The target is the bacterial putative septation protein SpoVG.

Target sequence: MQIRVKIHKVYENKGAMKAVASVTVDEAFVIHGVKLIETANGRFAAMPREVRKDKDGNEVHRDVCHPVSSSARKELEDALFEAFDEAVAQKAE

Starting nanobody, numbered sequentially along the chain: QVQLVESGGGLVQAGGSLRLSCAASGFPFRYSWMYWYRQAPGKEREWVAAIYGGVGYAEYADSVKGRFTISRDNAKNTVYLQMNSLKPEDTAVYYCYVDYYGPYWGQGTQVTVSA

Co-folded model of the target and the binder:
């Protein structure tokens, strides 16, 4: 799976939210609004989420998209983390 | 098969505390957002708190921020809601929720806060 990341914003004072990025999958789909969240316990890629009404009219949250395997998730997260680490390193210079 | 089972509800006086649990199975817990919702009589179900299972990153509705804490135990696939400084307005059925190829709800647990 080919993953390309564009970091749109690196945050310094937004708590656990460290970046917002777009992720291009296999030169075929782009996912906007992927966030890098980092806590003391580690970091992860937060997928864009939406609020929808279920069949009973209740507002519920769901991921708009997500990796369907652990290997796909690792590939996406590794690419996101690498792009972020590079962006942070360039900014600190 | 996704399963969510809540427990820990009960009757408590205002200012008191309760801890809810949600035992979960049938989906990748470490890579999922898990949610608490509540529904008071005559009202729509509303979001209370969310946690991402992996690192335990939490989000809260404004009405409970600072009073409620969501947490999880990845070894037990269990989500918790610690509710402190309870108010009569917190009286509701509390539901555990996950979206995994569609919405799944627990059966709910009743929390009643008396004045």
């Amino acid at each position: 799976m080919q993953i390309r990341v564009k970091i749109h914003k690196v945050y310094e004072n937004k708590g656990a939210m460290k970046a917002v990025a777009s992720v291009t999958v296999d030169e075929a789909f782009v996912i906007h609004g992927v966030k890098l969240i980092e806590t003391a316990n580690g970091r992860f890629a937060a997928m864009p989420r939406e609020v929808r009404k279920d069949k009973d009219g209740n507002e519920v949250h769901r991921d708009v998209c997500h990796p369907v395997s652990s290997s796909a998730r690792k590939e996406l997260e590794d690419a996101l983390f690498e792009a972020f680490d590079e962006a942070v390193a360039q900014k600190a210079e | 098969q996704v399963q969510l089972v809540e427990s820990g509800g009960g009757l408590v006086q205002a200012g008191g505390s309760l801890r809810l649990s949600c035992a979960a199975s049938g989906f990748p817990f470490r890579y999922s957002w898990m949610y608490w919702y509540r529904q008071a009589p005559g009202k729509e179900r509303e979001w209370v708190a969310a946690i991402y299972g992996g690192v335990g990153y939490a989000e809260y509705a404004d009405s409970v921020k600072g009073r409620f804490t969501i947490s999880r135990d990845n070894a037990k696939n269990t989500v918790y809601l610690q509710m402190n400084s309870l108010k009569p307005e917190d009286t509701a059925v509390y539901y555990c929720y996950v979206d995994y190829y569609g919405p799944y709800w627990g059966q709910g647990t009743q929390v009643t806060v008396s004045a």

All structures and outcomes here are computed rather than measured, with each effect judged by how a model scores the predicted interface.

## Round 1: position 55

What happens when the binder's CDR2 changes valine 55 to isoleucine? The design ranks about the same, and the mutation is not kept. Val55 lies along the target's Asn41, Gly42, Arg43 and Phe44, with a backbone hydrogen bond to Asn41. The slightly larger isoleucine holds only Gly42 and Phe44, so the other contacts seem dispensable here.

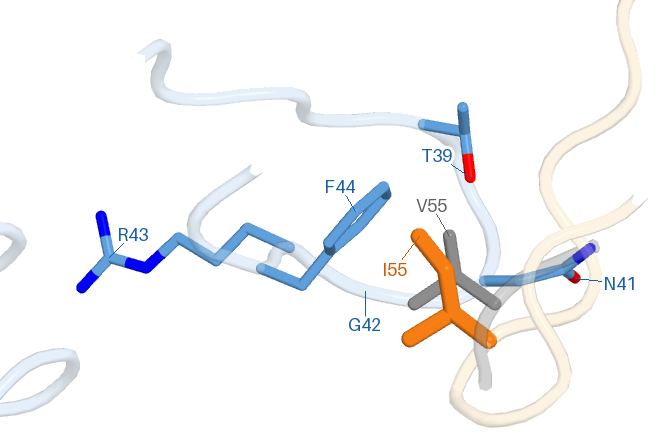
Valine 55 to isoleucine beside target Asn41 to Phe44, with the old side chain gray, the new one orange and the target blue. Only one of the repeated predictions is pictured each time, with dashes for its possible hydrogen bonds; the description keeps to bonds found in a majority of the models.

## Round 2: position 52

How does the binder respond to tyrosine 52 to glutamate, also in CDR2? It ranks worse, and the starting sequence remains the working design. Tyr52 rests against the target's Phe44, whereas the variant cannot be placed reliably. A charged carboxylate is probably a poor partner for that nonpolar ring.

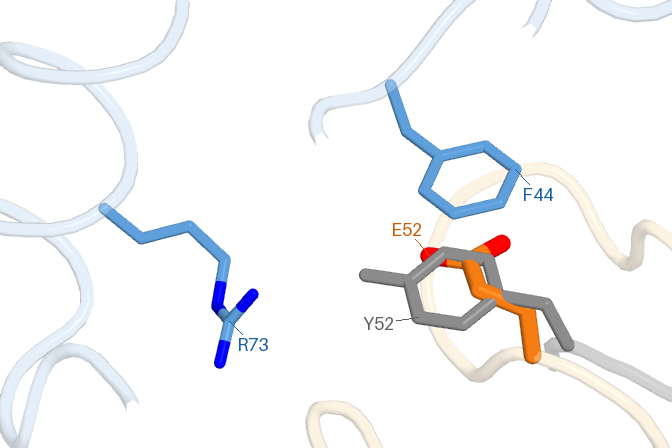
Tyrosine 52 to glutamate, with target Phe44 and Arg73.

## Round 3: position 59

What comes of changing the binder's glutamate 59 to glycine? This is predicted to destabilize the complex greatly and is discarded. The CDR2 glutamate forms a salt bridge with the target's Arg49, and without it the model finds no convincing arrangement. Losing the charge pair is the likely cause, though glycine may also loosen the backbone.

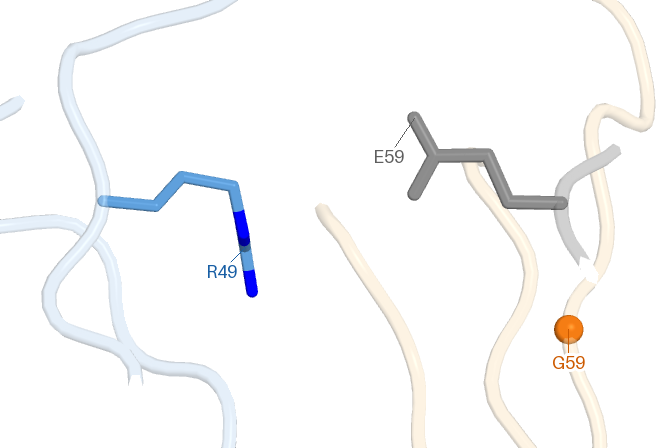
Glutamate 59 to glycine, with target Arg49.

## Round 4: position 52

What does tyrosine 52 to tryptophan do? It is superior by the score and enters the working design. Tyrosine touches the target's Phe44, while tryptophan keeps that contact and also reaches Arg73 on a target helix. The broader ring system plausibly suits both neighbors, since aromatic faces pack well against other rings and against arginine.

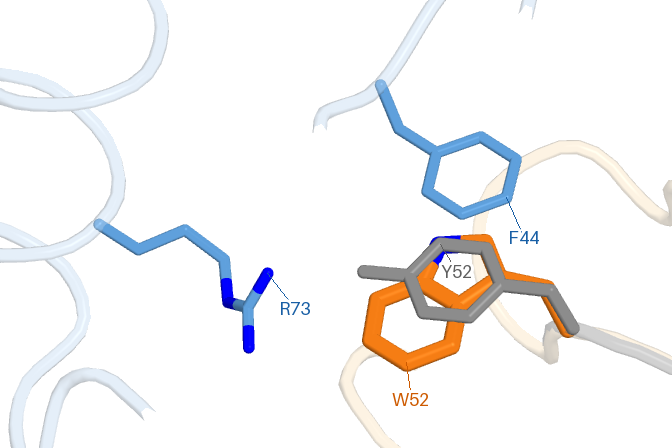
Tyrosine 52 to tryptophan, with target Phe44 and Arg73.

## Round 5: positions 31, 55 and 99

How does the binder fare with tyrosine 31 to valine, valine 55 to tyrosine and aspartate 99 to glutamate? The combination ranks worse and is dropped. In CDR1, Tyr31 touches the target's Ser70 and Arg73, but valine retains only Arg73. Tyr55 keeps the contacts with target Asn41, Gly42 and Phe44, and Glu99 in CDR3 still meets target Arg62. The reduced reach at position 31 may matter, but these mutations cannot be judged separately.

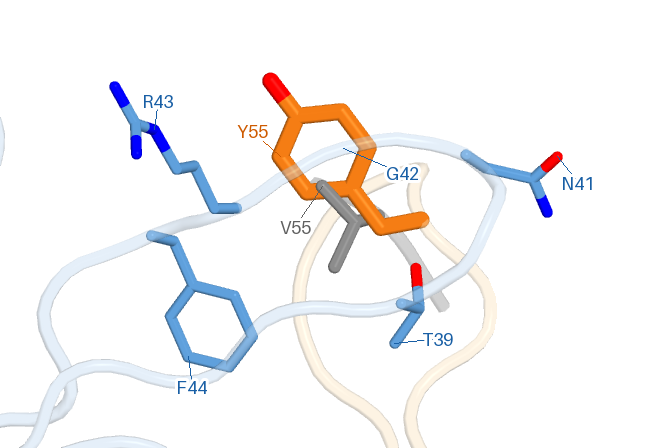
Valine 55 to tyrosine, with target Thr39 and Asn41 to Phe44.

## Round 6: positions 31, 55 and 100

What about tyrosine 31 to isoleucine, valine 55 to isoleucine and tyrosine 100 to leucine? Together they are predicted to stabilize the complex, and all three are carried forward. Ile31 adds the target's Val68 and Ser69 to the existing Ser70 and Arg73 contacts, while Ile55 keeps the same partners as valine. In CDR3, Leu100 brushes target His66, Pro67 and Val68, where tyrosine had no lasting contact. The binder's Arg45 also gains a backbone hydrogen bond to target Asn58. Wider nonpolar packing around Val68 could explain the gain, though no single mutation can claim it.

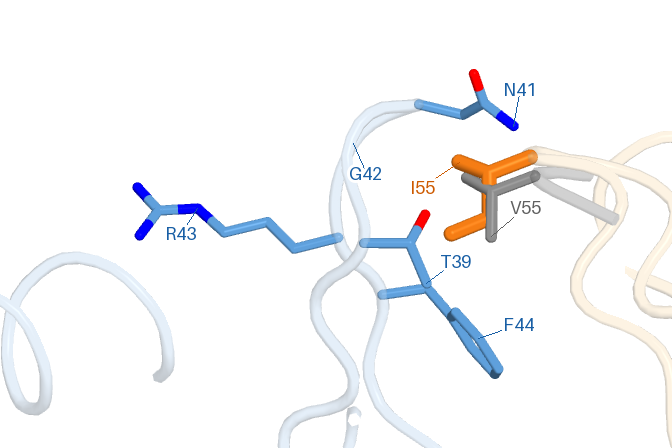
Valine 55 to isoleucine, with target Thr39 and Asn41 to Phe44.

## Round 7: positions 35, 55 and 99

What follows from tyrosine 35 to leucine, isoleucine 55 to serine and aspartate 99 to glycine? The result is far inferior by the score, so none is kept. In the working design, Tyr35 of CDR1 leans on the target's His61, Ile55 covers Asn41, Gly42 and Phe44, and Asp99 grazes Arg62 and His66. The variant has no dependable placement. Shrinking all these side chains may remove too much packing, but the blame cannot be apportioned.

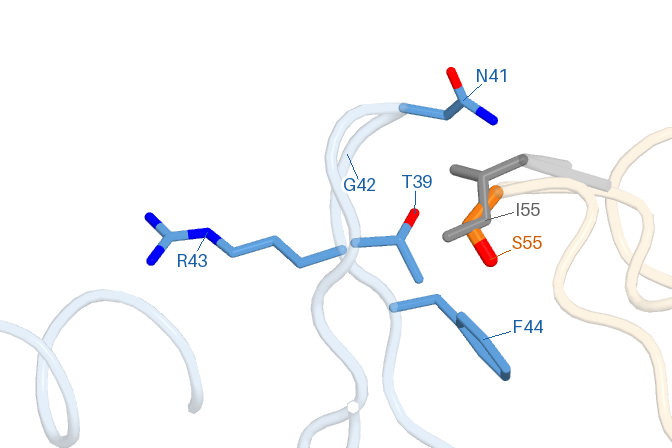
Isoleucine 55 to serine, laid onto the earlier design's pose, with target Asn41 to Phe44.

## Round 8: position 33

Where does tryptophan 33 to aspartate, in CDR1, leave the binder? It ranks far worse, and Trp33 stays. The tryptophan lies against the target's Phe44 and Arg49, whereas the aspartate variant cannot be docked with confidence. An acid could in principle pair with Arg49, but that apparently cannot replace a broad aromatic surface.

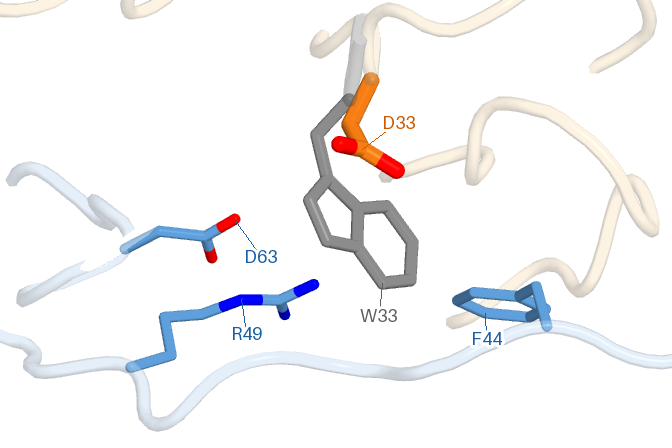
Tryptophan 33 to aspartate, laid onto the earlier design's pose, with target Phe44, Arg49 and Asp63.

## Round 9: positions 31, 52 and 58

What is the effect of isoleucine 31 to tyrosine, tryptophan 52 to tyrosine and alanine 58 to threonine? A large destabilization is predicted, and the set is rejected. Tyr31 keeps the target's Ser70 and Arg73 but loses Val68 and Ser69. Tyr52 still meets Phe44, but hydrogen bonds to Arg73 instead of packing against it. The binder's position 58 makes no stable contact either way, and its Ile55 loses target Asn41. Undoing the packing gained in rounds 4 and 6 is a likely cause, although a cost from threonine cannot be excluded.

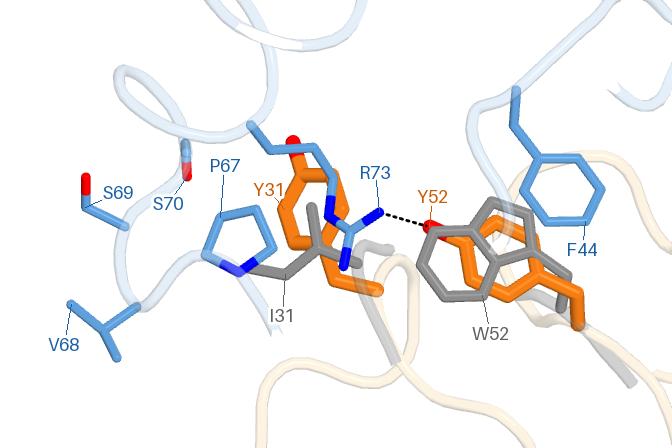
Isoleucine 31 to tyrosine and tryptophan 52 to tyrosine, with target Phe44, Pro67 to Ser70 and Arg73.

## Round 10: position 101

How does tyrosine 101 to serine, in CDR3, compare with the working design? It is inferior by the score and is set aside. Tyr101 sits against the target's Val68, while the small, polar serine makes no persistent contact. The binder's Ile31 also loses target Ser69 and Ser70, suggesting that the ring helps seat this part of the interface.

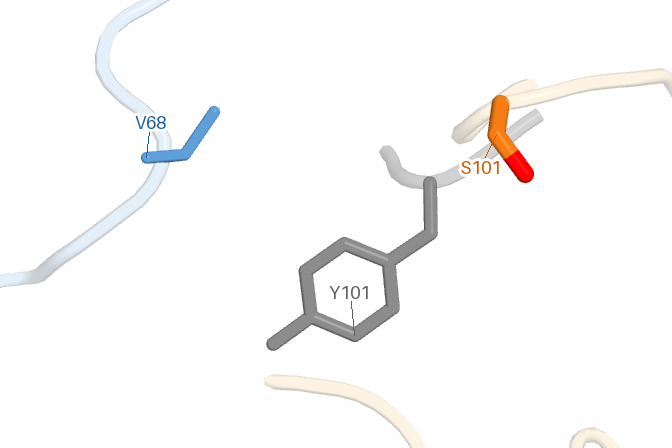
Tyrosine 101 to serine, with target Val68.

## Round 11: positions 33, 35 and 100

What happens with tryptophan 33 to phenylalanine, tyrosine 35 to glycine and leucine 100 to phenylalanine? The design ranks far worse, and the working design stands. Beforehand, Trp33 meets the target's Phe44 and Arg49, Tyr35 meets His61, and Leu100 skims His66 to Val68. Afterward, the model gives no trustworthy arrangement. Lost aromatic surface in CDR1 or crowding at position 100 could each contribute.

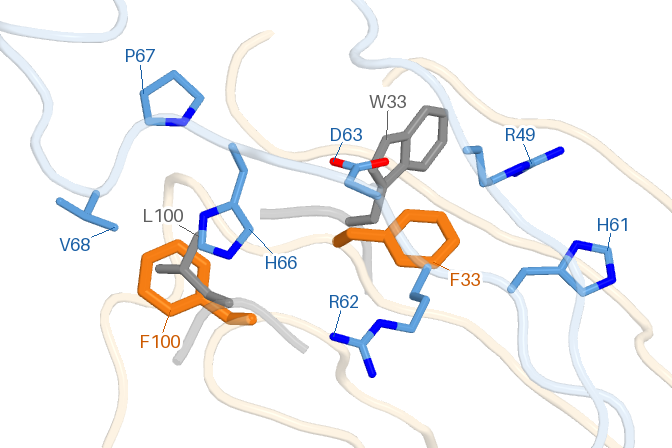
Tryptophan 33 to phenylalanine and leucine 100 to phenylalanine, with target Arg49, His61 to Asp63 and His66 to Val68.

## Round 12: position 99

Does aspartate 99 to asparagine make a difference? The score is essentially unchanged, and aspartate is retained. Asp99 only grazes the target's Arg62 and His66, and its neutral counterpart does likewise while also brushing His61. With such light contact, the charge seems to contribute little in this design.

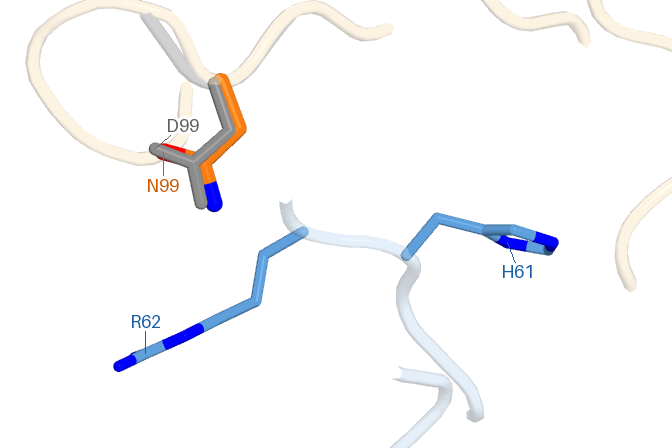
Aspartate 99 to asparagine, with target His61 and Arg62.

## Round 13: position 31

What results from isoleucine 31 to valine? This mutation is predicted to destabilize the complex, so Ile31 remains. Isoleucine spans the target's Val68, Ser69, Ser70 and Arg73, but valine, one carbon smaller, touches only Arg73. The binder's Tyr57 also loses target Thr39. Since both side chains are branched and nonpolar, reach appears to be what separates them.

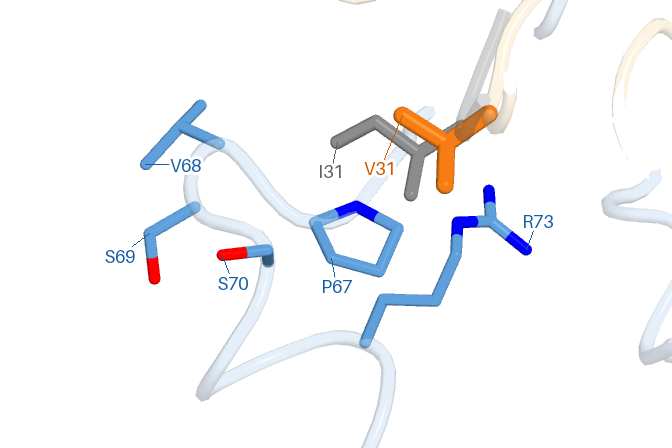
Isoleucine 31 to valine, with target Pro67 to Ser70 and Arg73.

## Round 14: position 101

How does the binder do with tyrosine 101 to arginine? It ranks worse, and the mutation is dropped. Arginine trades the ring's packing on target Val68 for a hydrogen bond to that residue's backbone. Elsewhere, the binder's Asp99 gains a hydrogen bond to the backbone of target Asp63, and its Tyr57 loses target Thr39. The new polar contacts apparently do not repay the lost packing.

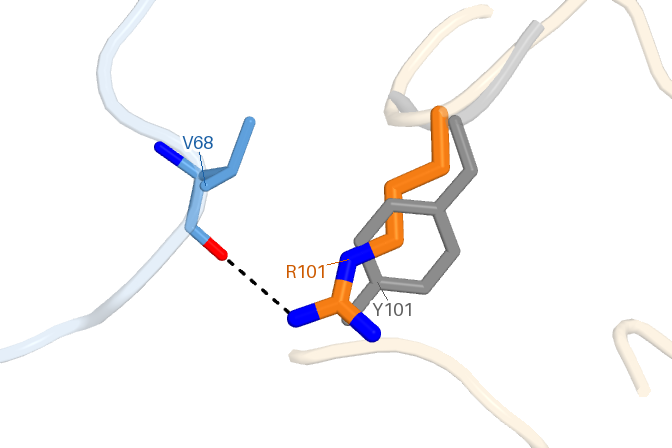
Tyrosine 101 to arginine, with target Val68.

## Round 15: position 57

What does tyrosine 57 to arginine do in CDR2? The variant is far inferior by the score and is not adopted. Tyr57 covers a mostly nonpolar target patch formed by Ala16, Ile37, Thr39 and Phe44. With arginine, no reliable binding position emerges, probably because a flexible, charged side chain fits this patch poorly.

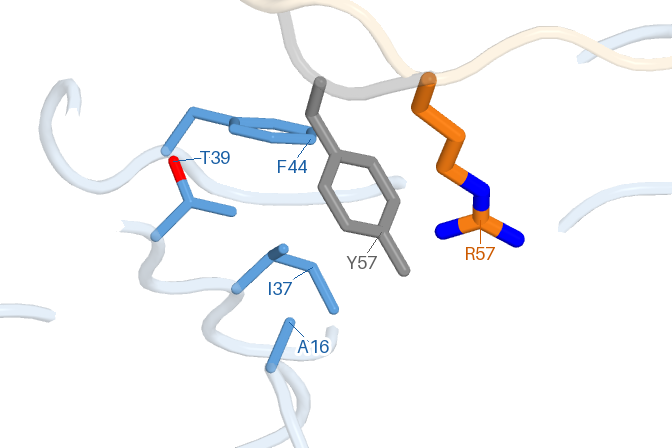
Tyrosine 57 to arginine, with target Ala16, Ile37, Thr39 and Phe44.

## Round 16: position 101

And tyrosine 101 to isoleucine? The complex is predicted to be less stable, so tyrosine stays. Although nonpolar, isoleucine does not sustain the contact with target Val68. Taken with serine and arginine, this suggests that the site favors the length and flat shape of the ring.

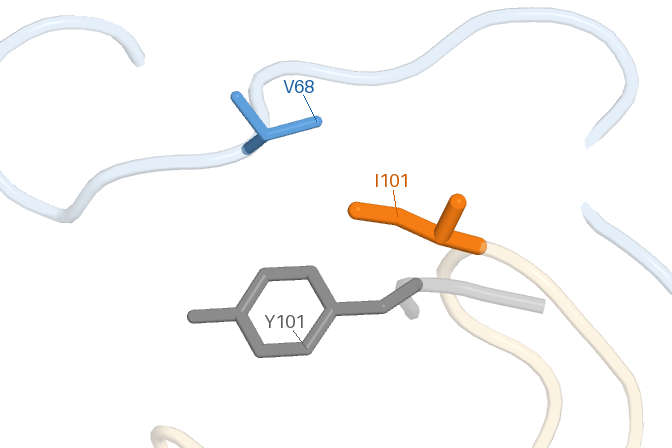
Tyrosine 101 to isoleucine, with target Val68.

## Round 17: position 97

What comes of tyrosine 97 to asparagine, at the base of CDR3? It ranks better and joins the working design. By now Tyr97 only brushes the target's Val60 and His61, and asparagine makes no regular contact. The binder's Asp99 gains a salt bridge with target Arg62, and its framework Trp47 gains packing on target Glu59. Meanwhile, the binder's Tyr37 and Trp105 lose target Val60, and Tyr37 loses a hydrogen bond to His61. Removing the ring may let the interface settle differently, but these mixed changes do not clearly explain the gain.

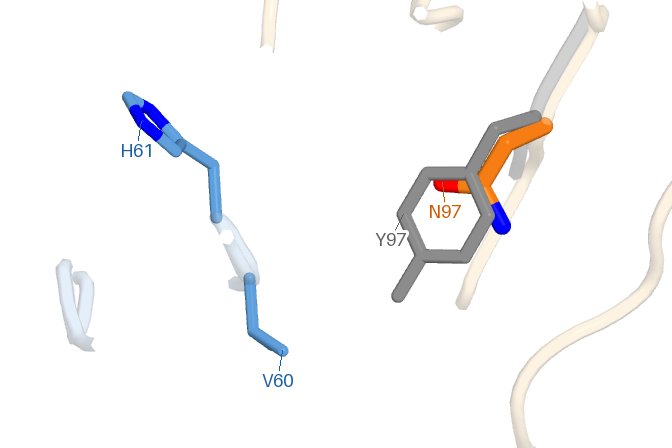
Tyrosine 97 to asparagine, with target Val60 and His61.

## Round 18: position 33

How does tryptophan 33 to serine turn out? It is predicted to destabilize the complex greatly and is discarded. Serine hydrogen bonds to the target's Arg49 but gives up tryptophan's packing on Phe44 and Arg49. The binder's Trp52 switches from target Arg73 to Arg49, and its Leu100 exchanges packing on target His66 for a backbone hydrogen bond. As with aspartate, a small polar group seems unable to stand in for the large ring.

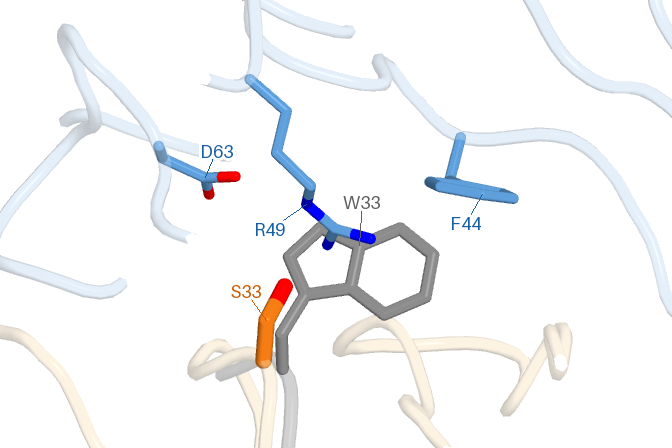
Tryptophan 33 to serine, with target Phe44, Arg49 and Asp63.

## Round 19: position 52

What is the effect of tryptophan 52 to leucine? The design ranks far worse, and Trp52 is kept. Leucine still touches the target's Phe44 but not Arg73. The binder's Tyr57 loses target Ala16, and its Leu100 loses packing on target His66. New backbone hydrogen bonds, from Ile31 to target Arg73 and Leu100 to His66, apparently do not compensate. The site seems to need aromatic breadth as well as nonpolar character.

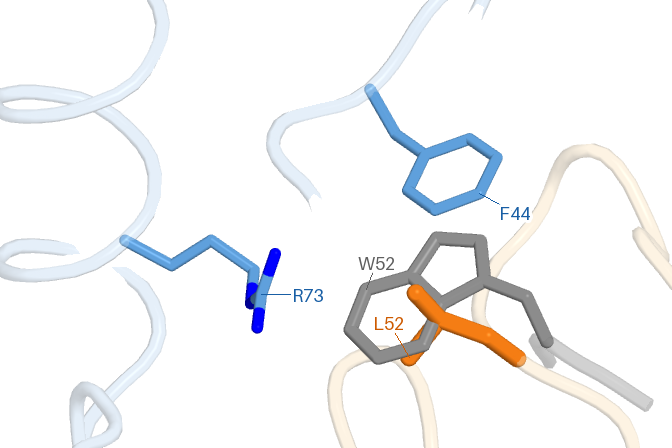
Tryptophan 52 to leucine, with target Phe44 and Arg73.

## What the predictions favor

The best design comes from round 17 and ranks far better than the start, with a confidently predicted interface. It carries tyrosine 31 to isoleucine, tyrosine 52 to tryptophan, valine 55 to isoleucine, tyrosine 97 to asparagine and tyrosine 100 to leucine.

Final sequence: QVQLVESGGGLVQAGGSLRLSCAASGFPFRISWMYWYRQAPGKEREWVAAIWGGIGYAEYADSVKGRFTISRDNAKNTVYLQMNSLKPEDTAVYYCNVDLYGPYWGQGTQVTVSA

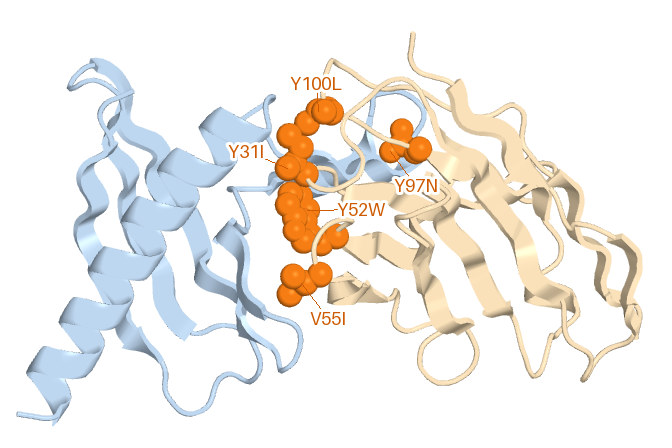
The final complex, with the target pale blue, the binder pale orange and side chains that differ from the start as orange spheres.

The predictions favor large aromatic side chains around the target's Phe44: Trp33 reaching to Arg49, Trp52 reaching to Arg73, and Tyr57 covering the patch with Ala16, Ile37 and Thr39. They also favor the binder's Glu59 paired with target Arg49, Ile31 spanning target Val68 to Ser70 and Arg73, and Tyr101 against target Val68.

At the binder's position 97, asparagine is preferred to tyrosine. Position 55 accepts valine or isoleucine, and position 99 accepts asparagine when tested before its salt bridge forms. The binder's Tyr35 and Leu100 touch target His61 and His66 respectively, but neither is tested alone.

The changes to avoid are shrinking the rings at positions 33, 52, 57 and 101 or replacing them with charged groups, shortening Ile31, and removing the acid at position 59. Where packing at those aromatic positions is traded for hydrogen bonds, the predicted complex fares worse.